The surface this binder covered ran from the end of a helix, through a short loop and into the next helix, and across a neighbouring pair of strands and the turn between them. It belongs to a DNA-binding transcriptional regulator of the ArsR family, from Actinomycetes.

Here is the target: MTHVADLHTVLAALAEPVRLEMTRRLFVTGEAVGCAALYDTVTKATASHHFKILREAGIVERHALGQGAAYTLRFEEVEAAYPGLLAAVLNAAPTR

And here is the antibody Fv we started from: VH: EVQLVESGGVLVKPGGSLKLSCAASGFTISKHNMSWVRQTPEKRLEWVATINLRINETYYTDDVKGRFTVSRDNARNNLFLQMSHLRSEDTGIYYCSRQDALAGMAFWGRGTTLTVSS VL: DIQMTQSPTSLSVSVGETVTITCRISENSDDLLAWYQQKEGKSPQLLVYADDRLADGVPSRFSGSGSGTQYSLKINSLQSEDFGNYYCQHLSASLHTFGGGTKVEIK

Modelled complex:
Amino acid sequence: MTHVADLHTVLAALAEPVRLEMTRRLFVTGEAVGCAALYDTVTKATASHHFKILREAGIVERHALGQGAAYTLRFEEVEAAYPGLLAAVLNAAPTR
Amino acid sequence: EVQLVESGGVLVKPGGSLKLSCAASGFTISKHNMSWVRQTPEKRLEWVATINLRINETYYTDDVKGRFTVSRDNARNNLFLQMSHLRSEDTGIYYCSRQDALAGMAFWGRGTTLTVSS
Amino acid sequence: DIQMTQSPTSLSVSVGETVTITCRISENSDDLLAWYQQKEGKSPQLLVYADDRLADGVPSRFSGSGSGTQYSLKINSLQSEDFGNYYCQHLSASLHTFGGGTKVEIK
């Protein structure tokens, strides 16, 4: 069972611009999104590092596919732990 | 049990307007992306519109932009498709569906038939 | 703009045969692909989601495969209840494109 991290860890995970944008894309769609659709300018290795941070903070869930992975936002779990946090942070983020 | 029941499909003349409804039960409509999909007389499936669960943004296939509006009434658990400037090409069976994050369109209604003809 | 090409358009087959339906996507987007079955007079029903995962209650004779730009639905040992129309669907954040459909009918 993946636990949502303490508030400091969640906020630190969201503070980084790449992770903020990855999380924002998942938030606005409400659907699973393939790895490559969640980043633009960083390498695959760097993106993998960011996904690990988000996953370990309990913000996203990884779903293995045949070749690759898709991610979903753990919205209900984070909302239960920190009501209103995701909406406040992610609605304030710049739209791409 | 998840159920979706569309209604409102009728015969309409070209240029006319019509509002379709989709009554949802067994789940809370505001917690899911909801979509309209139509099936043409040739049996092609065409995605029409989606309303996003979190930001109430709406997305439309190009053919219907400016003519169709998707909306929902969370209190009554209903989804709507307001259509105007109807064309013969809009003829078909209109389904509402629930979009799940991973599973896509796992739940579909029974459909309601719109005919646009003189 | 994603274009979907589903082939073949139709198949005439006998019970017990193996059927393969292919869906090609114009660009590699790493988005998810789903497969639907529609029997005459009924609504579409989800068969496969997330490229290769079977929906609940779908018999194991169905399988999905593929990645990138080419995906397939395979029906091993087709049964009489498997006749109907099949559709692939590409799922992106804001667009949900269906393939043109494949009619599978009894020979």
């Amino acid at each position: 069972m993946t636990h949502v991290a303490d508030l400091h860890t969640v906020l630190a995970a969201l503070a980084e611009p790449v992770r903020l944008e990855m999380t924002r894309r998942l938030f606005v769609t409400g659907e699973a999104v393939g790895c490559a659709a969640l980043y633009d300018t960083v390498t695959k290795a760097t993106a993998s590092h960011h996904f690990k941070i988000l996953r370990e903070a309990g913000i996203v869930e990884r779903h293995a596919l045949g070749q690759g992975a898709a991610y979903t936002l753990r919205f209900e779990e984070v909302e239960a732990a920190y009501p209103g946090l995701l909406a406040a942070v992610l609605n304030a983020a710049p739209t791409r | 049990e998840v159920q979706l029941v569309e209604s409102g499909g009728v015969l309409v003349k070209p240029g006319g307007s019509l509002k379709l409804s989709c009554a949802a039960s067994g789940f809370t409509i505001s917690k899911h992306n909801m979509s309209w999909v139509r099936q043409t007389p040739e049996k092609r499936l065409e995605w029409v519109a989606t309303i996003n669960l979190r930001i109430n943004e709406t997305y439309y296939t190009d053919d219907v932009k400016g003519r169709f509006t998707v909306s929902r009434d969370n209190a009554r658990n209903n989804l709507f498709l307001q259509m105007s400037h109807l064309r013969s090409e809009d003829t078909g069976i209109y389904y509402c569906s629930r979009q799940d994050a991973l599973a896509g369109m796992a739940f579909w209604g029974r459909g309601t038939t719109l005919t646009v003809s003189s | 703009d994603i274009q979907m090409t589903q082939s073949p358009t139709s198949l005439s087959v006998s019970v017990g045969e193996t059927v393969t339906i292919t869906c090609r996507i114009s660009e590699n987007s790493d988005d998810l692909l789903a497969w639907y079955q529609q029997k005459e007079g009924k609504s579409p029903q989800l068969l496969v989601y997330a490229d290769d995962r079977l929906a609940d209650g779908v018999p194991s004779r169905f399988s999905g495969s593929g990645s990138g730009t080419q995906y397939s639905l395979k029906i091993n040992s087709l049964q009489s209840e498997d006749f109907g129309n099949y559709y692939c669907q590409h799922l992106s954040a804001s667009l949900h494109t269906f393939g043109g459909g494949t009619k599978v009918e009894i020979k």

Every structure and every change in binding came from computation, and none from measurement. I'll label binder residues HC or LC, for heavy or light chain, numbered sequentially along each; unlabelled residues are the target's. Each step was built on the best design so far, which I'll call the parent.

We began with HC L102F, in CDR-H3, which was predicted to disfavor binding. HC Leu102 had rested against His63, on one of the target's strands. With phenylalanine, the complex could not be modelled with confidence, so I can only suggest that a rigid ring suited this spot less than leucine did.

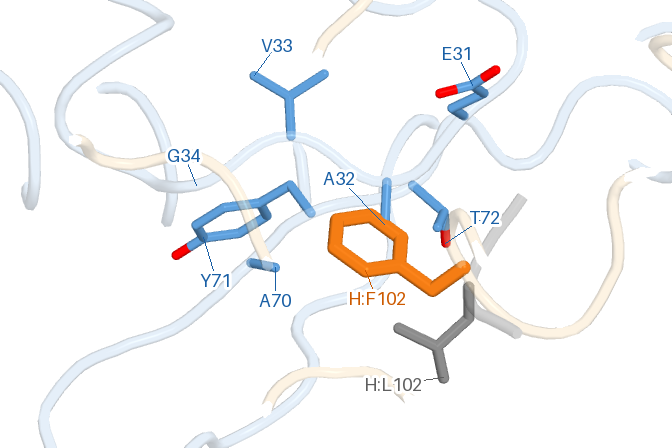
HC L102F laid onto the parent's pose near Glu31, Ala32 and Thr72, with the old side chain gray, the new one orange and the target blue. Only one of the repeated predictions is pictured each time, with dashes for its possible hydrogen bonds; a bond that most other predictions lack is treated as absent in the text.

Binding was next evaluated for HC A101H with LC D31L, and the pair was predicted to hurt it. HC Ala101 had lain against Glu31 and shared a backbone-to-backbone hydrogen bond with Ala32, while LC Asp31 only grazed Ala37. No reliable pose emerged. Backbones that close may leave little room for histidine, but neither substitution was tested alone.

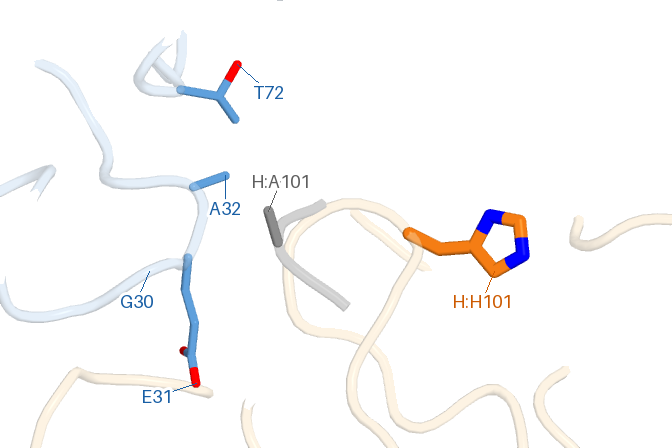
HC A101H laid onto the parent's pose, beside Gly30, Glu31, Ala32 and Thr72.

With HC I55T, in CDR-H2, predicted binding came out far stronger, and this became the parent. HC Ile55 had pressed against Val28, and threonine merely brushed it. Meanwhile HC Arg54 gained contact with Val28, and LC Ser67 with Gly66. Perhaps the smaller, more polar side chain let the antibody settle differently.

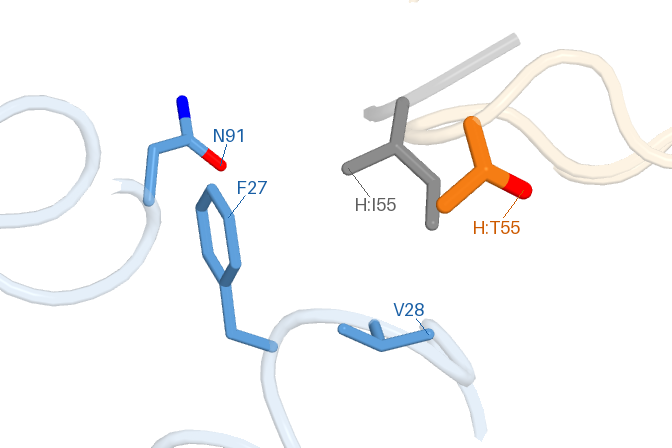
HC I55T beside Phe27, Val28 and Asn91.

Against the target, the form with HC M105F and LC S94G performed better in the prediction, so both were kept. HC position 105 made no lasting target contact before or after, and LC Gly94 only skimmed Glu31, where serine had held no contact. These contacts don't explain the gain.

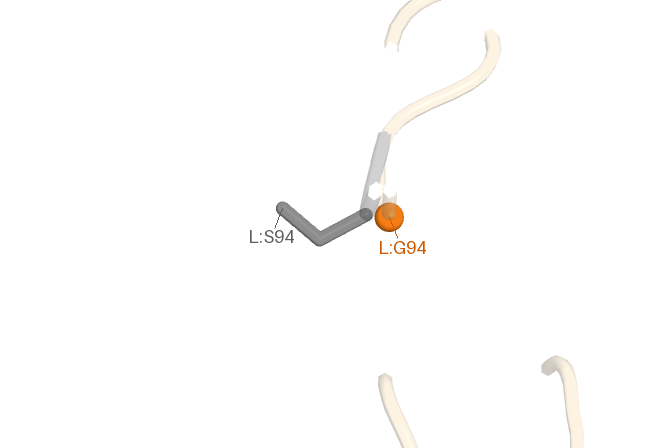
LC S94G, with no target residue close enough to be drawn.

The thing to know about HC L102R is that it greatly weakened the predicted interaction. HC Leu102 now lay across both His63 and Thr72, and the arginine variant gave no trustworthy pose. A long, charged side chain was probably a poor replacement for that compact hydrophobic contact.

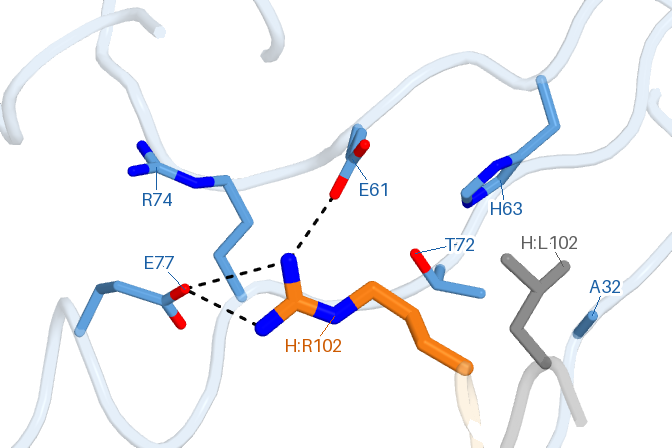
HC L102R among Glu61, His63, Thr72 and Arg74.

Then came HC R54K, HC L102F and LC L32V together: predicted binding was far down on the parent. HC Arg54 had hydrogen-bonded to the Phe27 backbone and leaned on Phe27, Val28 and Phe75. HC Leu102 had covered His63 and Thr72, and LC Leu32 had met Ala32. With three contact residues altered and the pose uncertain, we couldn't divide the blame.

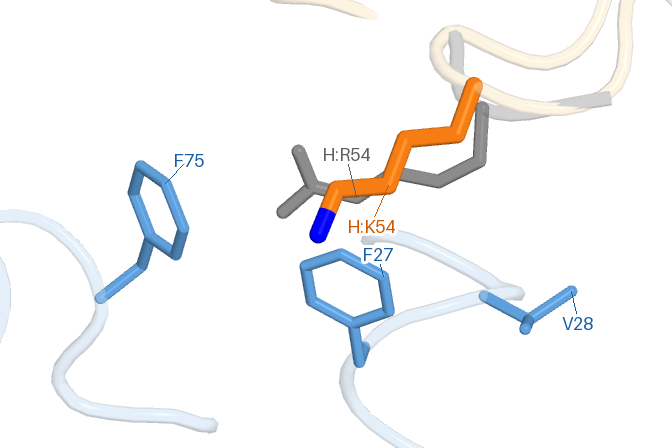
HC R54K laid onto the parent's pose, near Phe27, Val28 and Phe75.

HC N52S, L53G and R54E, all within CDR-H2, were predicted to disfavor binding strongly. HC Asn52 had hydrogen-bonded to the Val28 backbone, HC Leu53 had lightly touched Val28 through Gly30, and HC Arg54 had held the helix end at Phe27. The variant's placement was unresolved. Serine may have been too short, glycine too flexible, or glutamate unwelcome near backbone carbonyls.

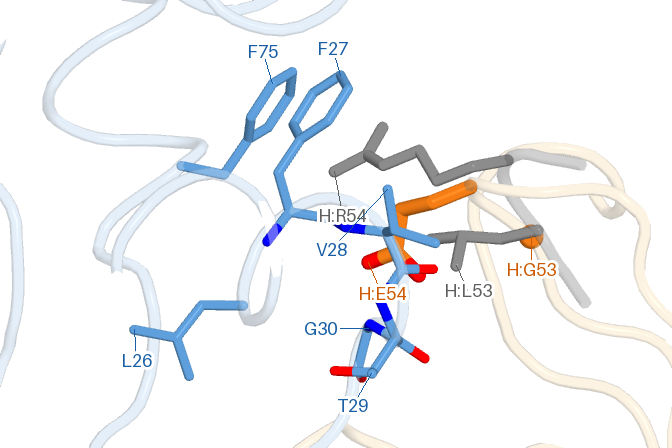
HC R54E and L53G laid onto the parent's pose, along Leu26 to Gly30 and Phe75.

When binding was evaluated for HC N33W, in CDR-H1, the substitution was predicted to hurt it badly. The small amide of HC Asn33 had made hydrogen bonds to the Thr29 backbone and to Glu31. Tryptophan yielded no dependable pose, and I'd infer that it was too bulky to preserve that arrangement.

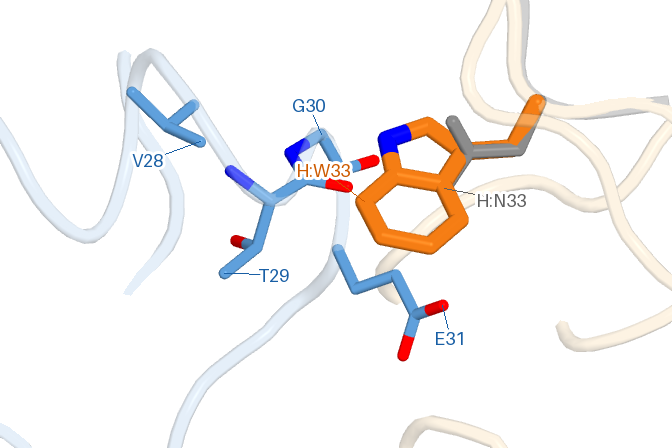
HC N33W laid onto the parent's pose, beside Val28, Thr29, Gly30 and Glu31.

With HC L53F and HC L102F, predicted binding came out far weaker than the parent's. HC Phe102 kept His63 and Thr72 and added Ala32, and LC Leu32 gained Leu65. But HC Phe53 grazed only Gly30, where leucine had also reached Val28 and Thr29, and HC Arg54 lost Val28. Notice that new contacts did not guarantee a better design; the ring at HC 102 could be accommodated, though possibly at a cost.

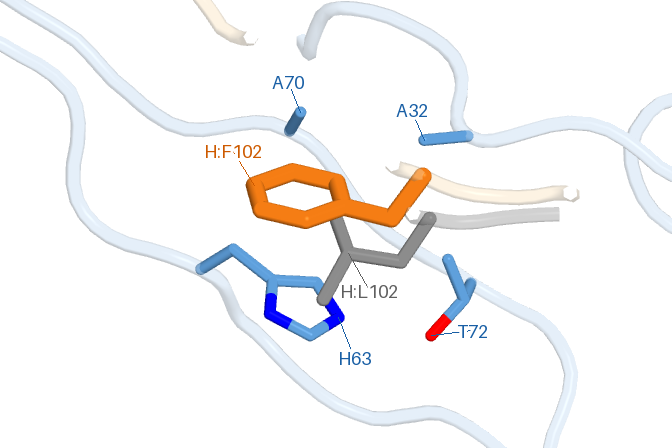
HC L102F among Ala32, His63, Ala70 and Thr72.

The HC R54Y form was predicted to perform better against the target, and it became the parent. Tyrosine gave up arginine's hydrogen bond to Phe27 and its contact with Val28, but nestled among Phe27, Gly30, Leu73 and Phe75. HC Asn52 now bonded to the Phe27 backbone, HC Thr55 reached Phe27, and HC Asn33 met Gly30. This largely hydrophobic patch seemed to prefer an aromatic ring to a charge.

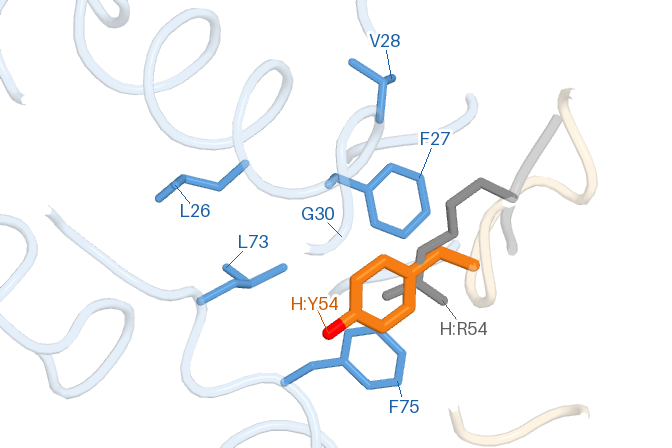
HC R54Y among Phe27, Gly30, Leu73 and Phe75.

What to know about LC R53Y, in CDR-L2, is that it weakened the predicted interaction. Tyrosine kept arginine's hydrogen bond to the Ala64 backbone and added contact with Leu65. Elsewhere, though, HC Asn33 lost Gly30, LC Asp30 lost Gly34 and LC Ser67 lost Gln67. The ring may have fitted locally by shifting the rest of the interface.

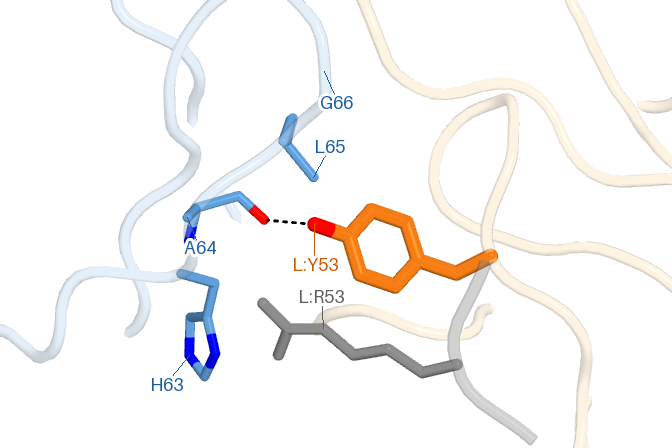
LC R53Y beside His63, Ala64, Leu65 and Gly66.

Next, HC T55M: predicted binding was down against the parent. HC Thr55 by then touched both Phe27 and Val28, whereas methionine kept only Phe27. Taken with the earlier isoleucine, this suggested that a larger hydrophobic side chain was no advantage here.

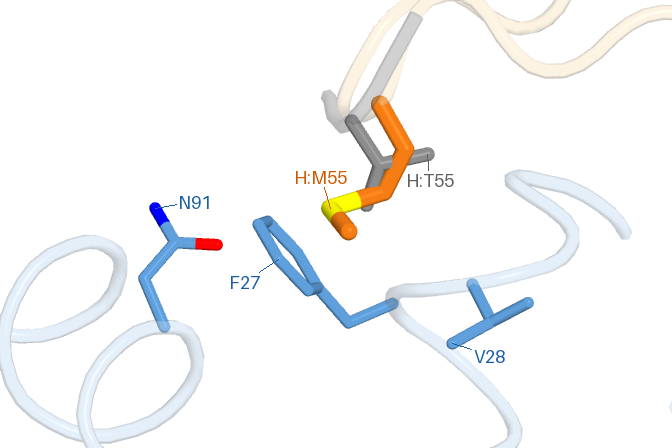
HC T55M near Phe27, Val28 and Asn91.

HC A103K, LC D31G and LC S92Y were together predicted to favor binding, and all three were carried forward. HC position 103 had no consistent target contact either way, and LC position 31 still just brushed Leu65. LC Tyr92 reached Ala37, which serine had not, and LC Leu91 gained Glu31, while LC Gly94 lost a backbone hydrogen bond to Glu31. The tyrosine's added reach is a plausible contributor, but it was never isolated.

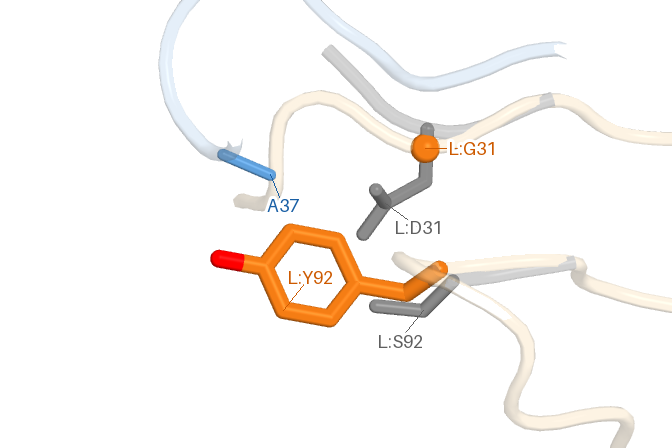
LC S92Y and D31G, with Ala37.

Binding was then evaluated for LC D30E with LC G31L, in CDR-L1, which hurt it in the prediction. LC Asp30 had sat against Gly34 and Ala36, hydrogen-bonding to the backbone of Cys35 and Ala36. Glutamate kept only the Ala36 interactions, LC Leu31 lost glycine's light touch on Leu65, and LC Leu91 lost Glu31. The first turn of a helix exposes backbone NH groups, and aspartate may have had just the length to cap them.

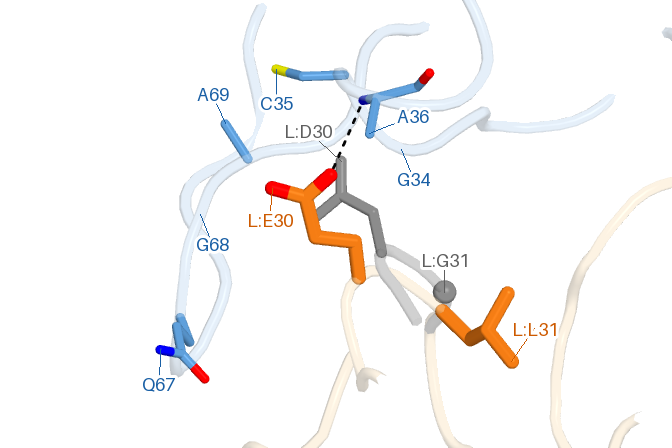
LC D30E and G31L near Gly34, Cys35, Ala36 and Gln67.

With LC D30S and LC R53A, predicted binding came out weaker than the parent's. LC Ser30 touched Ala36 and Ala37 but made neither of aspartate's hydrogen bonds, and LC Ala53 lost the bond to Ala64. A hydrogen bond to the Gly66 backbone passed from LC Asp51 to LC Asp52, while LC Leu32 lost Leu65 and LC Ser67 lost Gly66. Removing two backbone anchors at once probably loosened the light chain's hold.

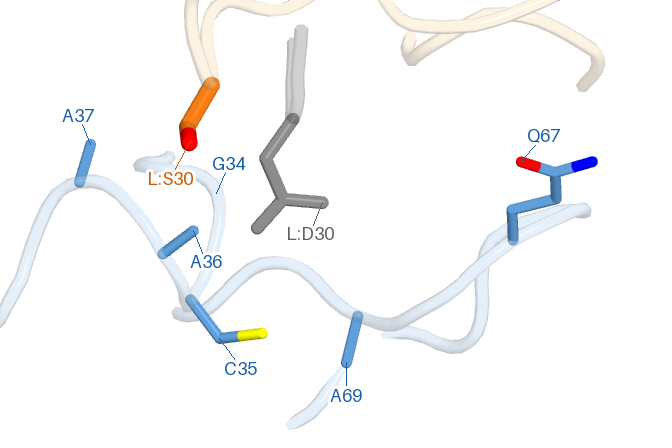
LC D30S beside Gly34, Cys35, Ala36 and Ala37.

The best design overall therefore carried HC R54Y, I55T, A103K and M105F, with LC D31G, S92Y and S94G. Its interface was modelled with confidence, and it was predicted to bind far better than the start.

Here is its sequence: VH: EVQLVESGGVLVKPGGSLKLSCAASGFTISKHNMSWVRQTPEKRLEWVATINLYTNETYYTDDVKGRFTVSRDNARNNLFLQMSHLRSEDTGIYYCSRQDALKGFAFWGRGTTLTVSS VL: DIQMTQSPTSLSVSVGETVTITCRISENSDGLLAWYQQKEGKSPQLLVYADDRLADGVPSRFSGSGSGTQYSLKINSLQSEDFGNYYCQHLYAGLHTFGGGTKVEIK

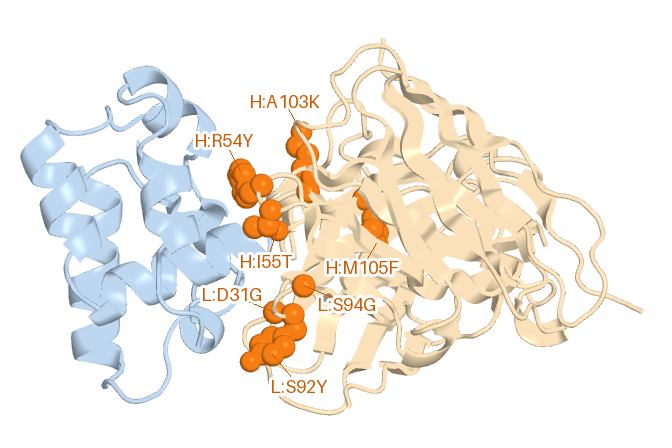
The whole final complex, with the target pale blue, the binder pale orange and the side chains that differ from the start as orange spheres.

So what does this target want? The predictions favored an aromatic ring at HC 54, against Phe27, Leu73 and Phe75, with a small threonine beside it at HC 55. They favored keeping leucine at HC 102, over His63, and polar side chains that reach exposed target backbone: HC Asn33 to Thr29, HC Asn52 to Phe27 and Val28, LC Asp30 to Cys35 and Ala36, and LC Arg53 to Ala64. In the final model, HC Ala101 paired with the Ala32 backbone, HC Gln99 and LC His96 hydrogen-bonded to Glu31, LC Leu32 met Leu65, and LC Tyr92 covered Ala37.

The predictions argued against tryptophan at HC 33, larger hydrophobics at HC 55, phenylalanine or arginine at HC 102, and tyrosine at LC 53. Enlarging HC Ala101 or replacing LC Asp30 also looked unfavorable, though we saw those only alongside other substitutions.